Designing a nanobody against a Spo0A homolog

The target, a stage 0 sporulation protein A (Spo0A) homolog from Bacillota, presents a largely helical site where acidic side chains lie among aromatic and aliphatic ones, next to a strand. The chemical problem is to cover the greasy groups without stripping the nearby carboxylates of water and leaving them unpaired.

Target sequence: MHCVLIVEDDSDINNFINDYFVIKGYATIQAFSGTEGLLRLKSEKNICCVILDLMLPGISGEEIIQEIRKVSDVPIITVSAKNEEEAKIEVLKLGADDFLLKPFNLEELQLKVERNIQKYLNQQVSYKKNEEFKNIILNQDTREVFVGGQNVYFTSKEFDILMLLIQNPNKVISKEKIFKEVWHEDYCIDTQTVTVHIKNIRKKIKEINPTTPTIETVWGIGFKIC

Starting nanobody (VHH): QVQLQESGGGLVQPGGSLRLSCAASGFTFSDYTMSWVRQAPGEGREWVSVISASGSLLYYVDSVKGRFTIARDNVKNTLYLLMDSLKSDDTAVYYCAKSTGGSGRSREYYWGQGTQVTVSS

The two are predicted to dock like this:
Amino acid sequence: MHCVLIVEDDSDINNFINDYFVIKGYATIQAFSGTEGLLRLKSEKNICCVILDLMLPGISGEEIIQEIRKVSDVPIITVSAKNEEEAKIEVLKLGADDFLLKPFNLEELQLKVERNIQKYLNQQVSYKKNEEFKNIILNQDTREVFVGGQNVYFTSKEFDILMLLIQNPNKVISKEKIFKEVWHEDYCIDTQTVTVHIKNIRKKIKEINPTTPTIETVWGIGFKIC
Amino acid sequence: QVQLQESGGGLVQPGGSLRLSCAASGFTFSDYTMSWVRQAPGEGREWVSVISASGSLLYYVDSVKGRFTIARDNVKNTLYLLMDSLKSDDTAVYYCAKSTGGSGRSREYYWGQGTQVTVSS
Repeated sequence: MHCVLIVEDDSDINNFINDYFVIKGYATIQAFSGTEGLLRLKSEKNICCVILDLMLPGISGEEIIQEIRKVSDVPIITVSAKNEEEAKIEVLKLGADDFLLKPFNLEELQLKVERNIQKYLNQQVSYKKNEEFKNIILNQDTREVFVGGQNVYFTSKEFDILMLLIQNPNKVISKEKIFKEVWHEDYCIDTQTVTVHIKNIRKKIKEINPTTPTIETVWGIGFKIC
Repeated sequence: QVQLQESGGGLVQPGGSLRLSCAASGFTFSDYTMSWVRQAPGEGREWVSVISASGSLLYYVDSVKGRFTIARDNVKNTLYLLMDSLKSDDTAVYYCAKSTGGSGRSREYYWGQGTQVTVSS
């Protein structure tokens, strides 16, 4: 049974979403604040999707996305009353997987939840061989990454980006291509989301490999590993 | 102490109309999402419609969209289902349902005894 965490401070909306998903056969966990949402995500082992309202009192939805992405690649689907292109771009750059405007269609929300859960779970079953570049080894079956022999945690998005780069060593791959291959959507307005993920990958590798391999920025074009 | 009493069912011909009511007591009705659930002979329970505590958010299963209307009266603590253009496939026992609510546990529902709706020519 797939478990969805609902983070929404408006109890009318929270309870309504909750009852809808229970009706559709999901397990659910309700959080009525961002702080409660973070606590429940850390304490509950089977959460496979988060529905997150961006307009929360106290800790913001954006901060919650950042905190989640420090430790988990669980799908995050944001809902917001803001219909600005900038708001959508911002949450995607922070690591959200999708975005819906309020008032939203519950059936559309369910479809987005279902798609992201299936993608999240199915990526762990794929048969793949190890990929290796210098002292970095990625196991596609377990999605483990070893840097200099040490197991280092990479999020699902970070793993996919690193895999793409290592499969094309010393080649520049554009931000747009990385986004399309990793997020499986056309994203033609702003690719800063990719840049943020590259920064995180770079930091994790550099902690063990201060000199090589490196991920280089080719300004105006994209990134390459060398 | 939660009590849900459905009424208003009966026998109607195809194309007919019925209004179901659910009288609620033993809890603060206006704080809870409420639902109508139906069970046809030999089938599992099917969720028909859901209404938020304030009444501002509504859900209908596709098979009843445009024909059924859920409503609530938070002063009278009563839930309604207005059924128009009834079809033989709508024949079922209709239950009023209230969730137990709460975080971190399995969802359970309080149910009424149900009211029979029979649509036949």

Every structure and every effect on binding described here is a computational prediction, and none is measured. Residues are numbered sequentially along each chain, with no antibody numbering scheme. Each trial is compared with the parent, the best design so far. The first parent is the starting nanobody, which cannot be placed on the target with confidence.

Trial 1. R to S at position 105, in CDR3, is predicted to be beneficial. The nanobody now takes a defined position on the target, although S105 makes no consistent contact of its own. The gain may therefore come from removing a long, charged side chain that the loop accommodates poorly. This variant becomes the parent.

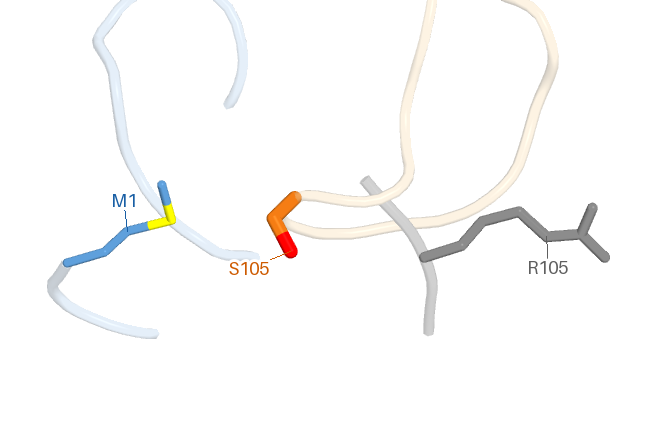
R to S at position 105 near target M1, with the old binder overlaid on the new pose, the old side chain gray, the new one orange and target residues blue. In every panel, a dashed line is a polar contact in that particular model; the text follows the consensus of the predictions, so the two can differ.

Trial 2. T to I at position 33, in CDR1, together with S to R at position 105, is predicted to be strongly deleterious. In the parent, T33 lies against target D19 and hydrogen bonds to it, whereas the variant has no reliable placement. Isoleucine lacks the hydroxyl for that bond, but restoring R105 also undoes the previous gain, so the causes cannot be separated. The parent stays.

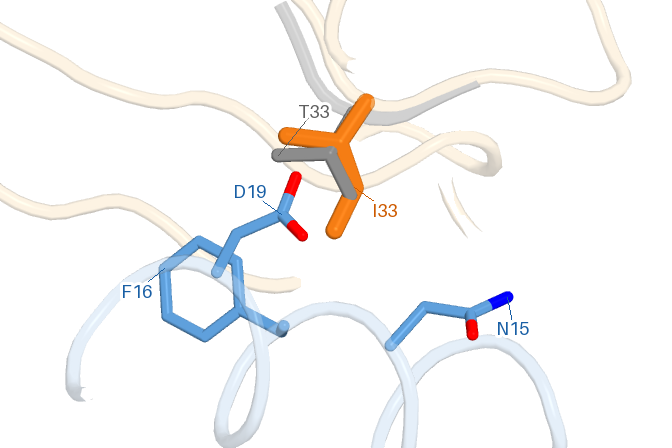
T to I at position 33, with target N15, F16 and D19.

Trial 3. The prediction for S to R at position 99, in CDR3, is roughly neutral. Serine only grazes target D19, while arginine reaches it to form a salt bridge. The binder's R107 already pairs with that carboxylate, which may be why another positive charge adds little. The replacement is not kept.

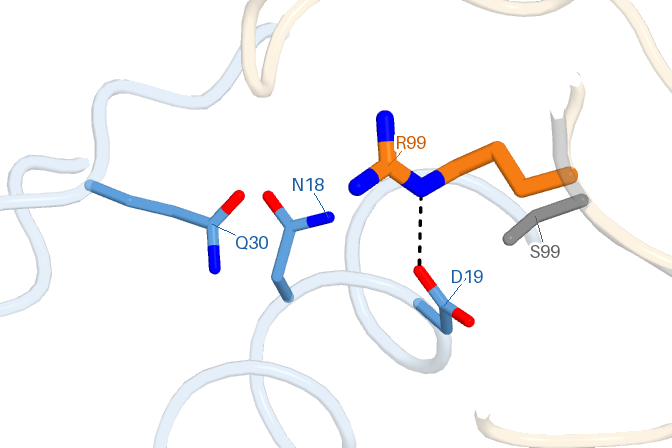
S to R at position 99, with target N18, D19 and Q30.

Trial 4. S to F at position 54, in CDR2, is predicted to be strongly deleterious. S54 hydrogen bonds to target D12 through both backbone and side chain. With phenylalanine, no dependable binding mode emerges. A likely reason is that the ring removes a hydroxyl partner and crowds a carboxylate with nonpolar bulk. S54 is retained.

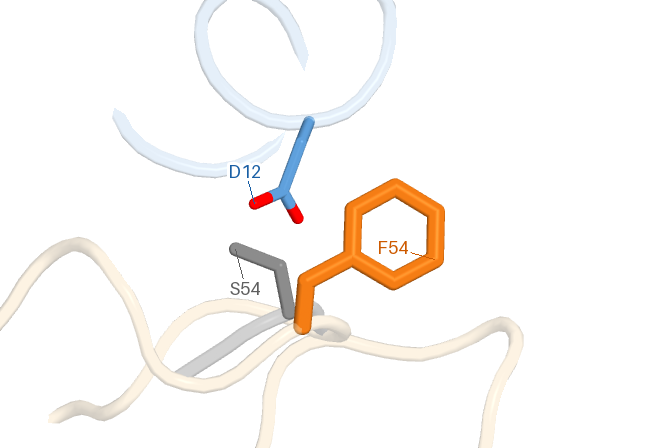
S to F at position 54, beside target D12.

Trial 5. Two CDR3 replacements, R to A at position 107 and Y to G at position 109, are together predicted to be deleterious. In the parent, R107 forms a salt bridge with target D19, and both side chains rest on target V22. The variant cannot be confidently positioned, plausibly because it gives up charge pairing and nonpolar cover at once. Neither replacement is carried forward.

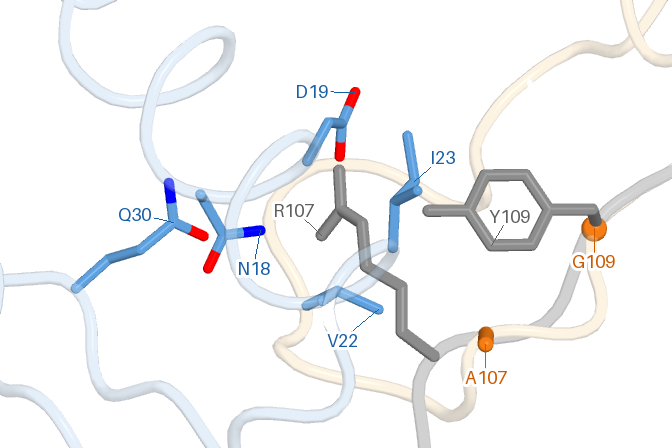
R to A at position 107 and Y to G at position 109, overlaid on the parent's pose, with target N18, D19, V22, I23 and Q30.

Trial 6. Combining A to S at position 53, in CDR2, with R to N at position 107 is predicted to be about neutral. S53 keeps the backbone hydrogen bond to target D12 and adds a bond from its hydroxyl. N107 loses the salt bridge to target D19 and only brushes V22. A gain may offset a loss, or neither change may matter much. The parent is unchanged.

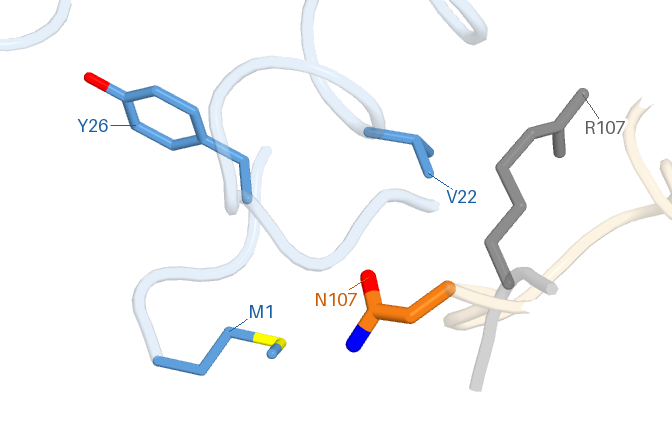
R to N at position 107, with the old binder overlaid on the new pose and target M1, V22 and Y26 drawn.

Trial 7. For L to I at position 58, in CDR2, with S to R at position 103, in CDR3, the prediction is strongly deleterious. Both original residues are peripheral: L58 skims target F16, and S103 skims target T28 and Q30. These light contacts do not explain why the variant loses its defined placement. Both replacements are dropped.

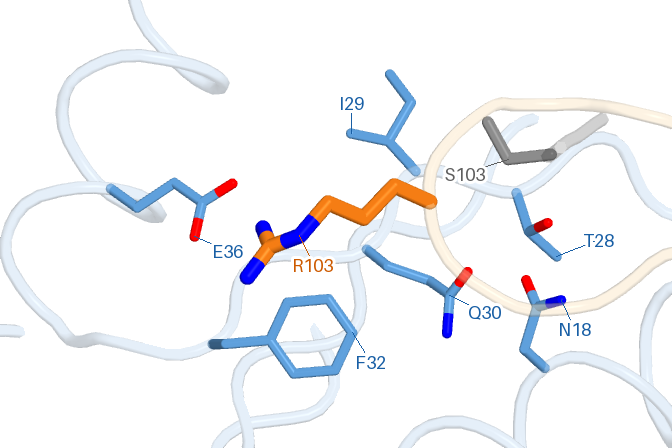
S to R at position 103, overlaid on the parent's pose, with target N18, T28, I29, Q30, F32 and E36.

Trial 8. L to M at position 57 and L to A at position 58, both in CDR2, are jointly predicted to be beneficial. M57 keeps leucine's packing against target I13 and F16 and extends it to D12, while A58 stays at the margin of target F16. Unbranched, flexible methionine may follow the helix surface more closely, though its effect is not isolated. The gain comes despite lost hydrogen bonds from binder T33 to target D19 and from binder S52 to target D12. Both replacements enter the parent.

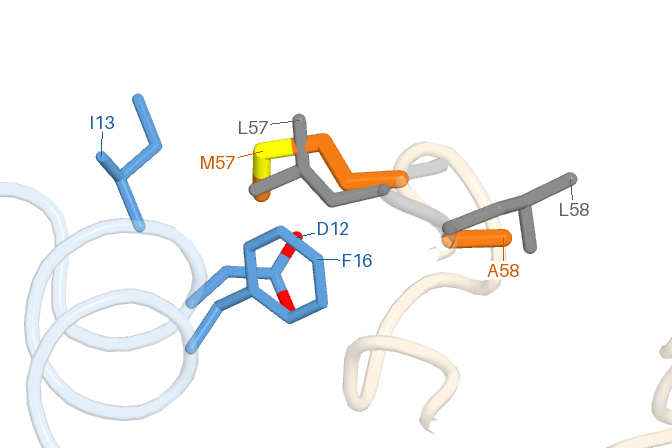
L to M at position 57 and L to A at position 58, with target D12, I13 and F16.

Trial 9. V to W at position 50, in CDR2, with G to H at position 104, in CDR3, is predicted to be strongly deleterious. W50 keeps valine's contact with target F16 and reaches Y20. The hydrogen bonds of binder T33 and S52 return, and binder Y59 gains contact with target L106. However, Y59 loses its hydrogen bond to target K24, and H104 hardly meets target T28, to which the glycine backbone was hydrogen bonded. The added bulk may shift the binder in a way that the new contacts cannot repay. The parent stands.

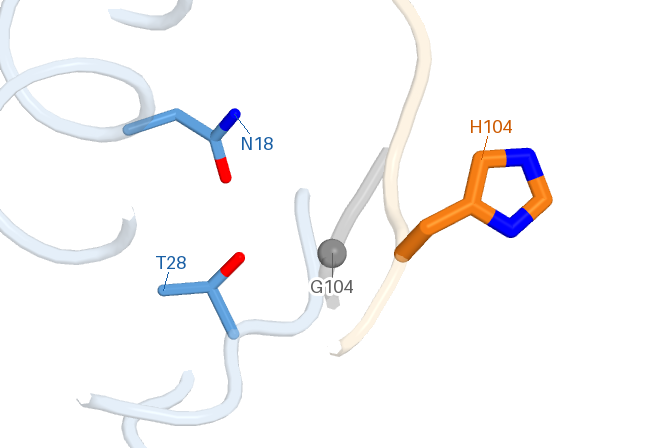
G to H at position 104, with target N18 and T28.

Trial 10. Pairing T to A at position 33 with M to L at position 57 is predicted to be strongly deleterious. In the parent, T33 sits against target D19 and M57 spans target D12, I13 and F16. The variant has no convincing placement. Alanine may be too short to maintain the D19 contact, and losing methionine may contribute. Neither is kept.

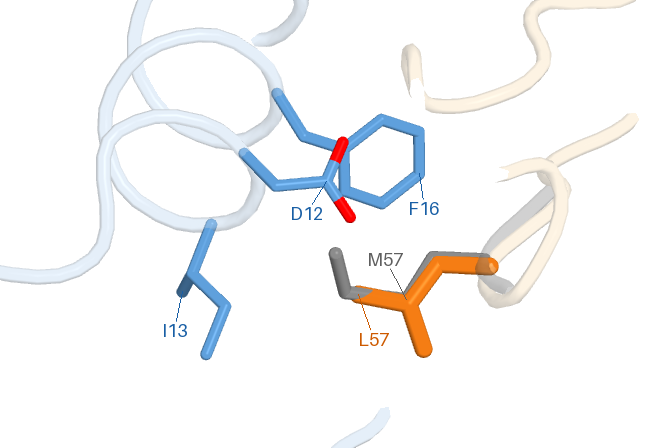
M to L at position 57, overlaid on the parent's pose, with target D12, I13 and F16.

Trial 11. M to L at position 57, now with S to R at position 105, is predicted to be deleterious. L57 still covers target I13 and F16 but no longer D12, to which binder S52 regains its hydrogen bond. In this parent S105 rests against target M1, whereas R105 only grazes target A27. Reduced packing at either position could account for the decline. The parent keeps M57 and S105.

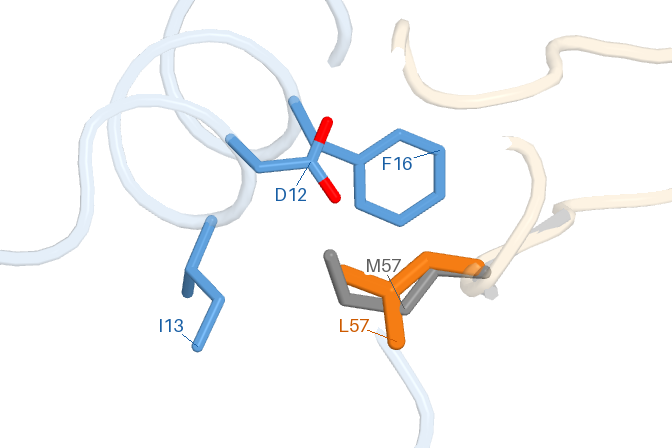
M to L at position 57, beside target D12, I13 and F16.

Trial 12. With T to G at position 33 and M to L at position 57, the predicted effect is strongly deleterious. Glycine leaves no side chain to meet target D19 and may loosen CDR1, and the binding mode becomes uncertain. Since L57 allows a defined complex in trial 11, suspicion falls on position 33. The variant is set aside.

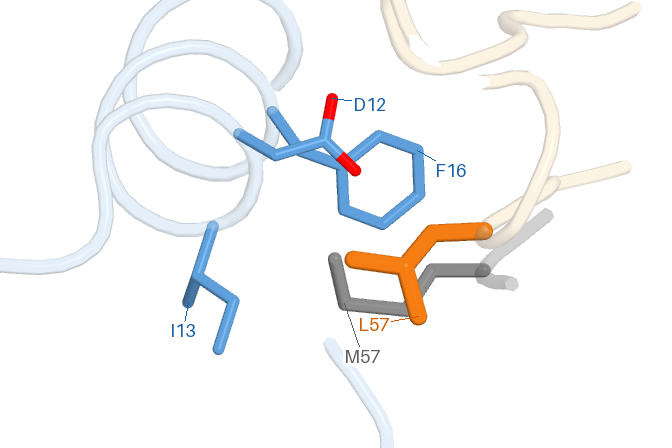
Target D12, I13 and F16 around the binder's M to L replacement at position 57.

Trial 13. V to K at position 50 plus S to H at position 54 is predicted to be strongly deleterious. The parent's V50 leans on target F16 and its S54 hydrogen bonds to target D12, but the variant cannot be reliably placed. Lysine would bring a charge onto a hydrophobic patch, and histidine may be too large to mimic serine. Either could be responsible, and both are discarded.

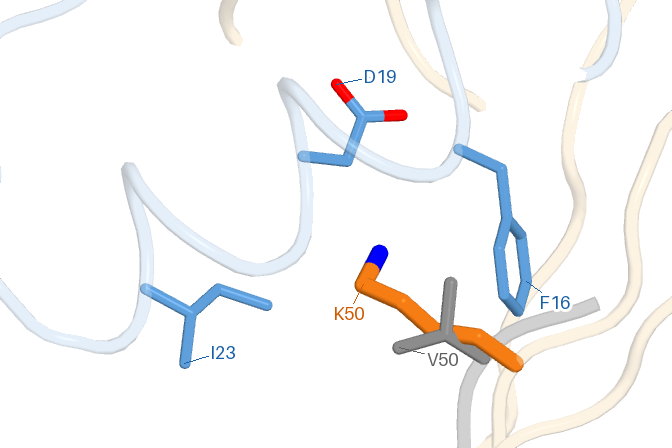
V to K at position 50, with target F16, D19 and I23.

Trial 14. T to I at position 33, combined with M to L at position 57, is predicted to be strongly deleterious. The parent's packing on target D19 and around F16 gives way to an uncertain arrangement. Isoleucine is branched like threonine but larger and nonpolar, so filling space beside D19 seems insufficient. Threonine's size and polarity may both matter, although it is never replaced alone. The parent remains.

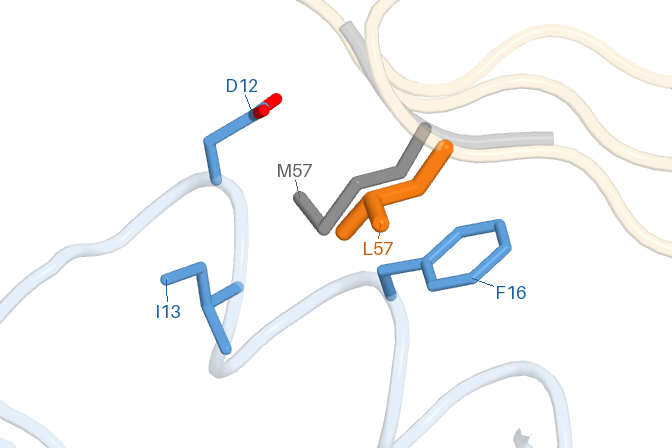
M to L at position 57, shown against target D12, I13 and F16.

Trial 15. S to R at position 99 with R to Q at position 107 is predicted to be beneficial. In the parent, S99 scarcely reaches target D19, while R107 makes a salt bridge to it and a hydrogen bond to target Q30. R99 takes over both interactions, and Q107 settles against target V22. Because R99 alone is neutral in an earlier parent, moving the charge seems more useful than doubling it, though Q107 is not tested separately. Both replacements are kept.

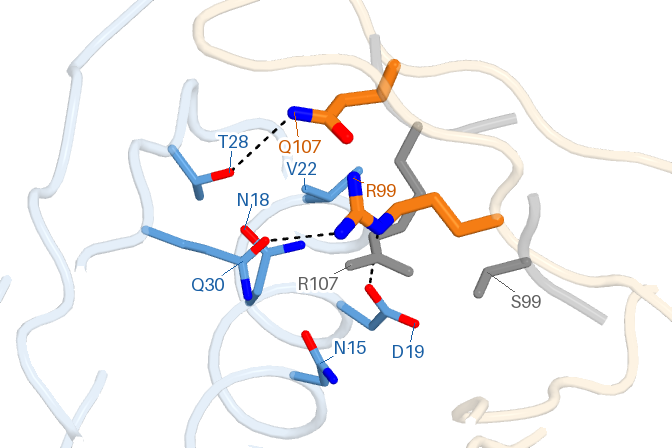
R to Q at position 107 and S to R at position 99, with target N15, N18, D19, V22, T28 and Q30.

The best design is that of trial 15, which differs from the start by M57, A58, R99, S105 and Q107. It is predicted to be far better than the starting nanobody, with moderate confidence in the modelled interface.

Final sequence: QVQLQESGGGLVQPGGSLRLSCAASGFTFSDYTMSWVRQAPGEGREWVSVISASGSMAYYVDSVKGRFTIARDNVKNTLYLLMDSLKSDDTAVYYCAKRTGGSGSSQEYYWGQGTQVTVSS

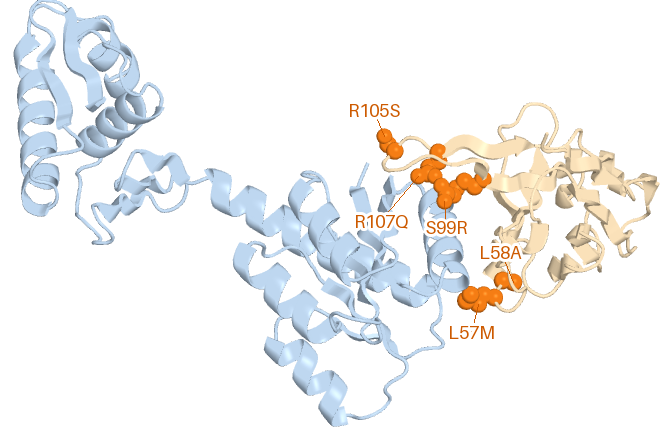
The whole final complex, with the target pale blue, the binder pale orange and side chains that differ from the start as orange spheres.

Against this target, the predictions favor moderately sized hydrophobic side chains over the nonpolar helix face. Binder M57 covers target I13 and F16, and binder V50 covers F16 and I23, supported by the binder's S52 and framework W47. Binder Y59 lies on target Y20 and hydrogen bonds to K24. Framework K65 pairs with target E107, although binder D62 places a like charge nearby.

The target's aspartates appear to want different partners. D12 suits a compact CDR2 turn offering the backbone of positions 53 and 54 and the hydroxyl of S54. D19 suits threonine at binder position 33 and an arginine, best placed at 99 with an uncharged glutamine at 107 over target V22. Glycine at binder position 104 pairs backbone to backbone with target T28. The predictions disfavor bulk at 54 and arginine at 105. With less certainty, since these replacements come in pairs, they also disfavor replacing T33 or G104, putting bulk or charge at 50, introducing arginine at 103, and trimming 107 and 109 together.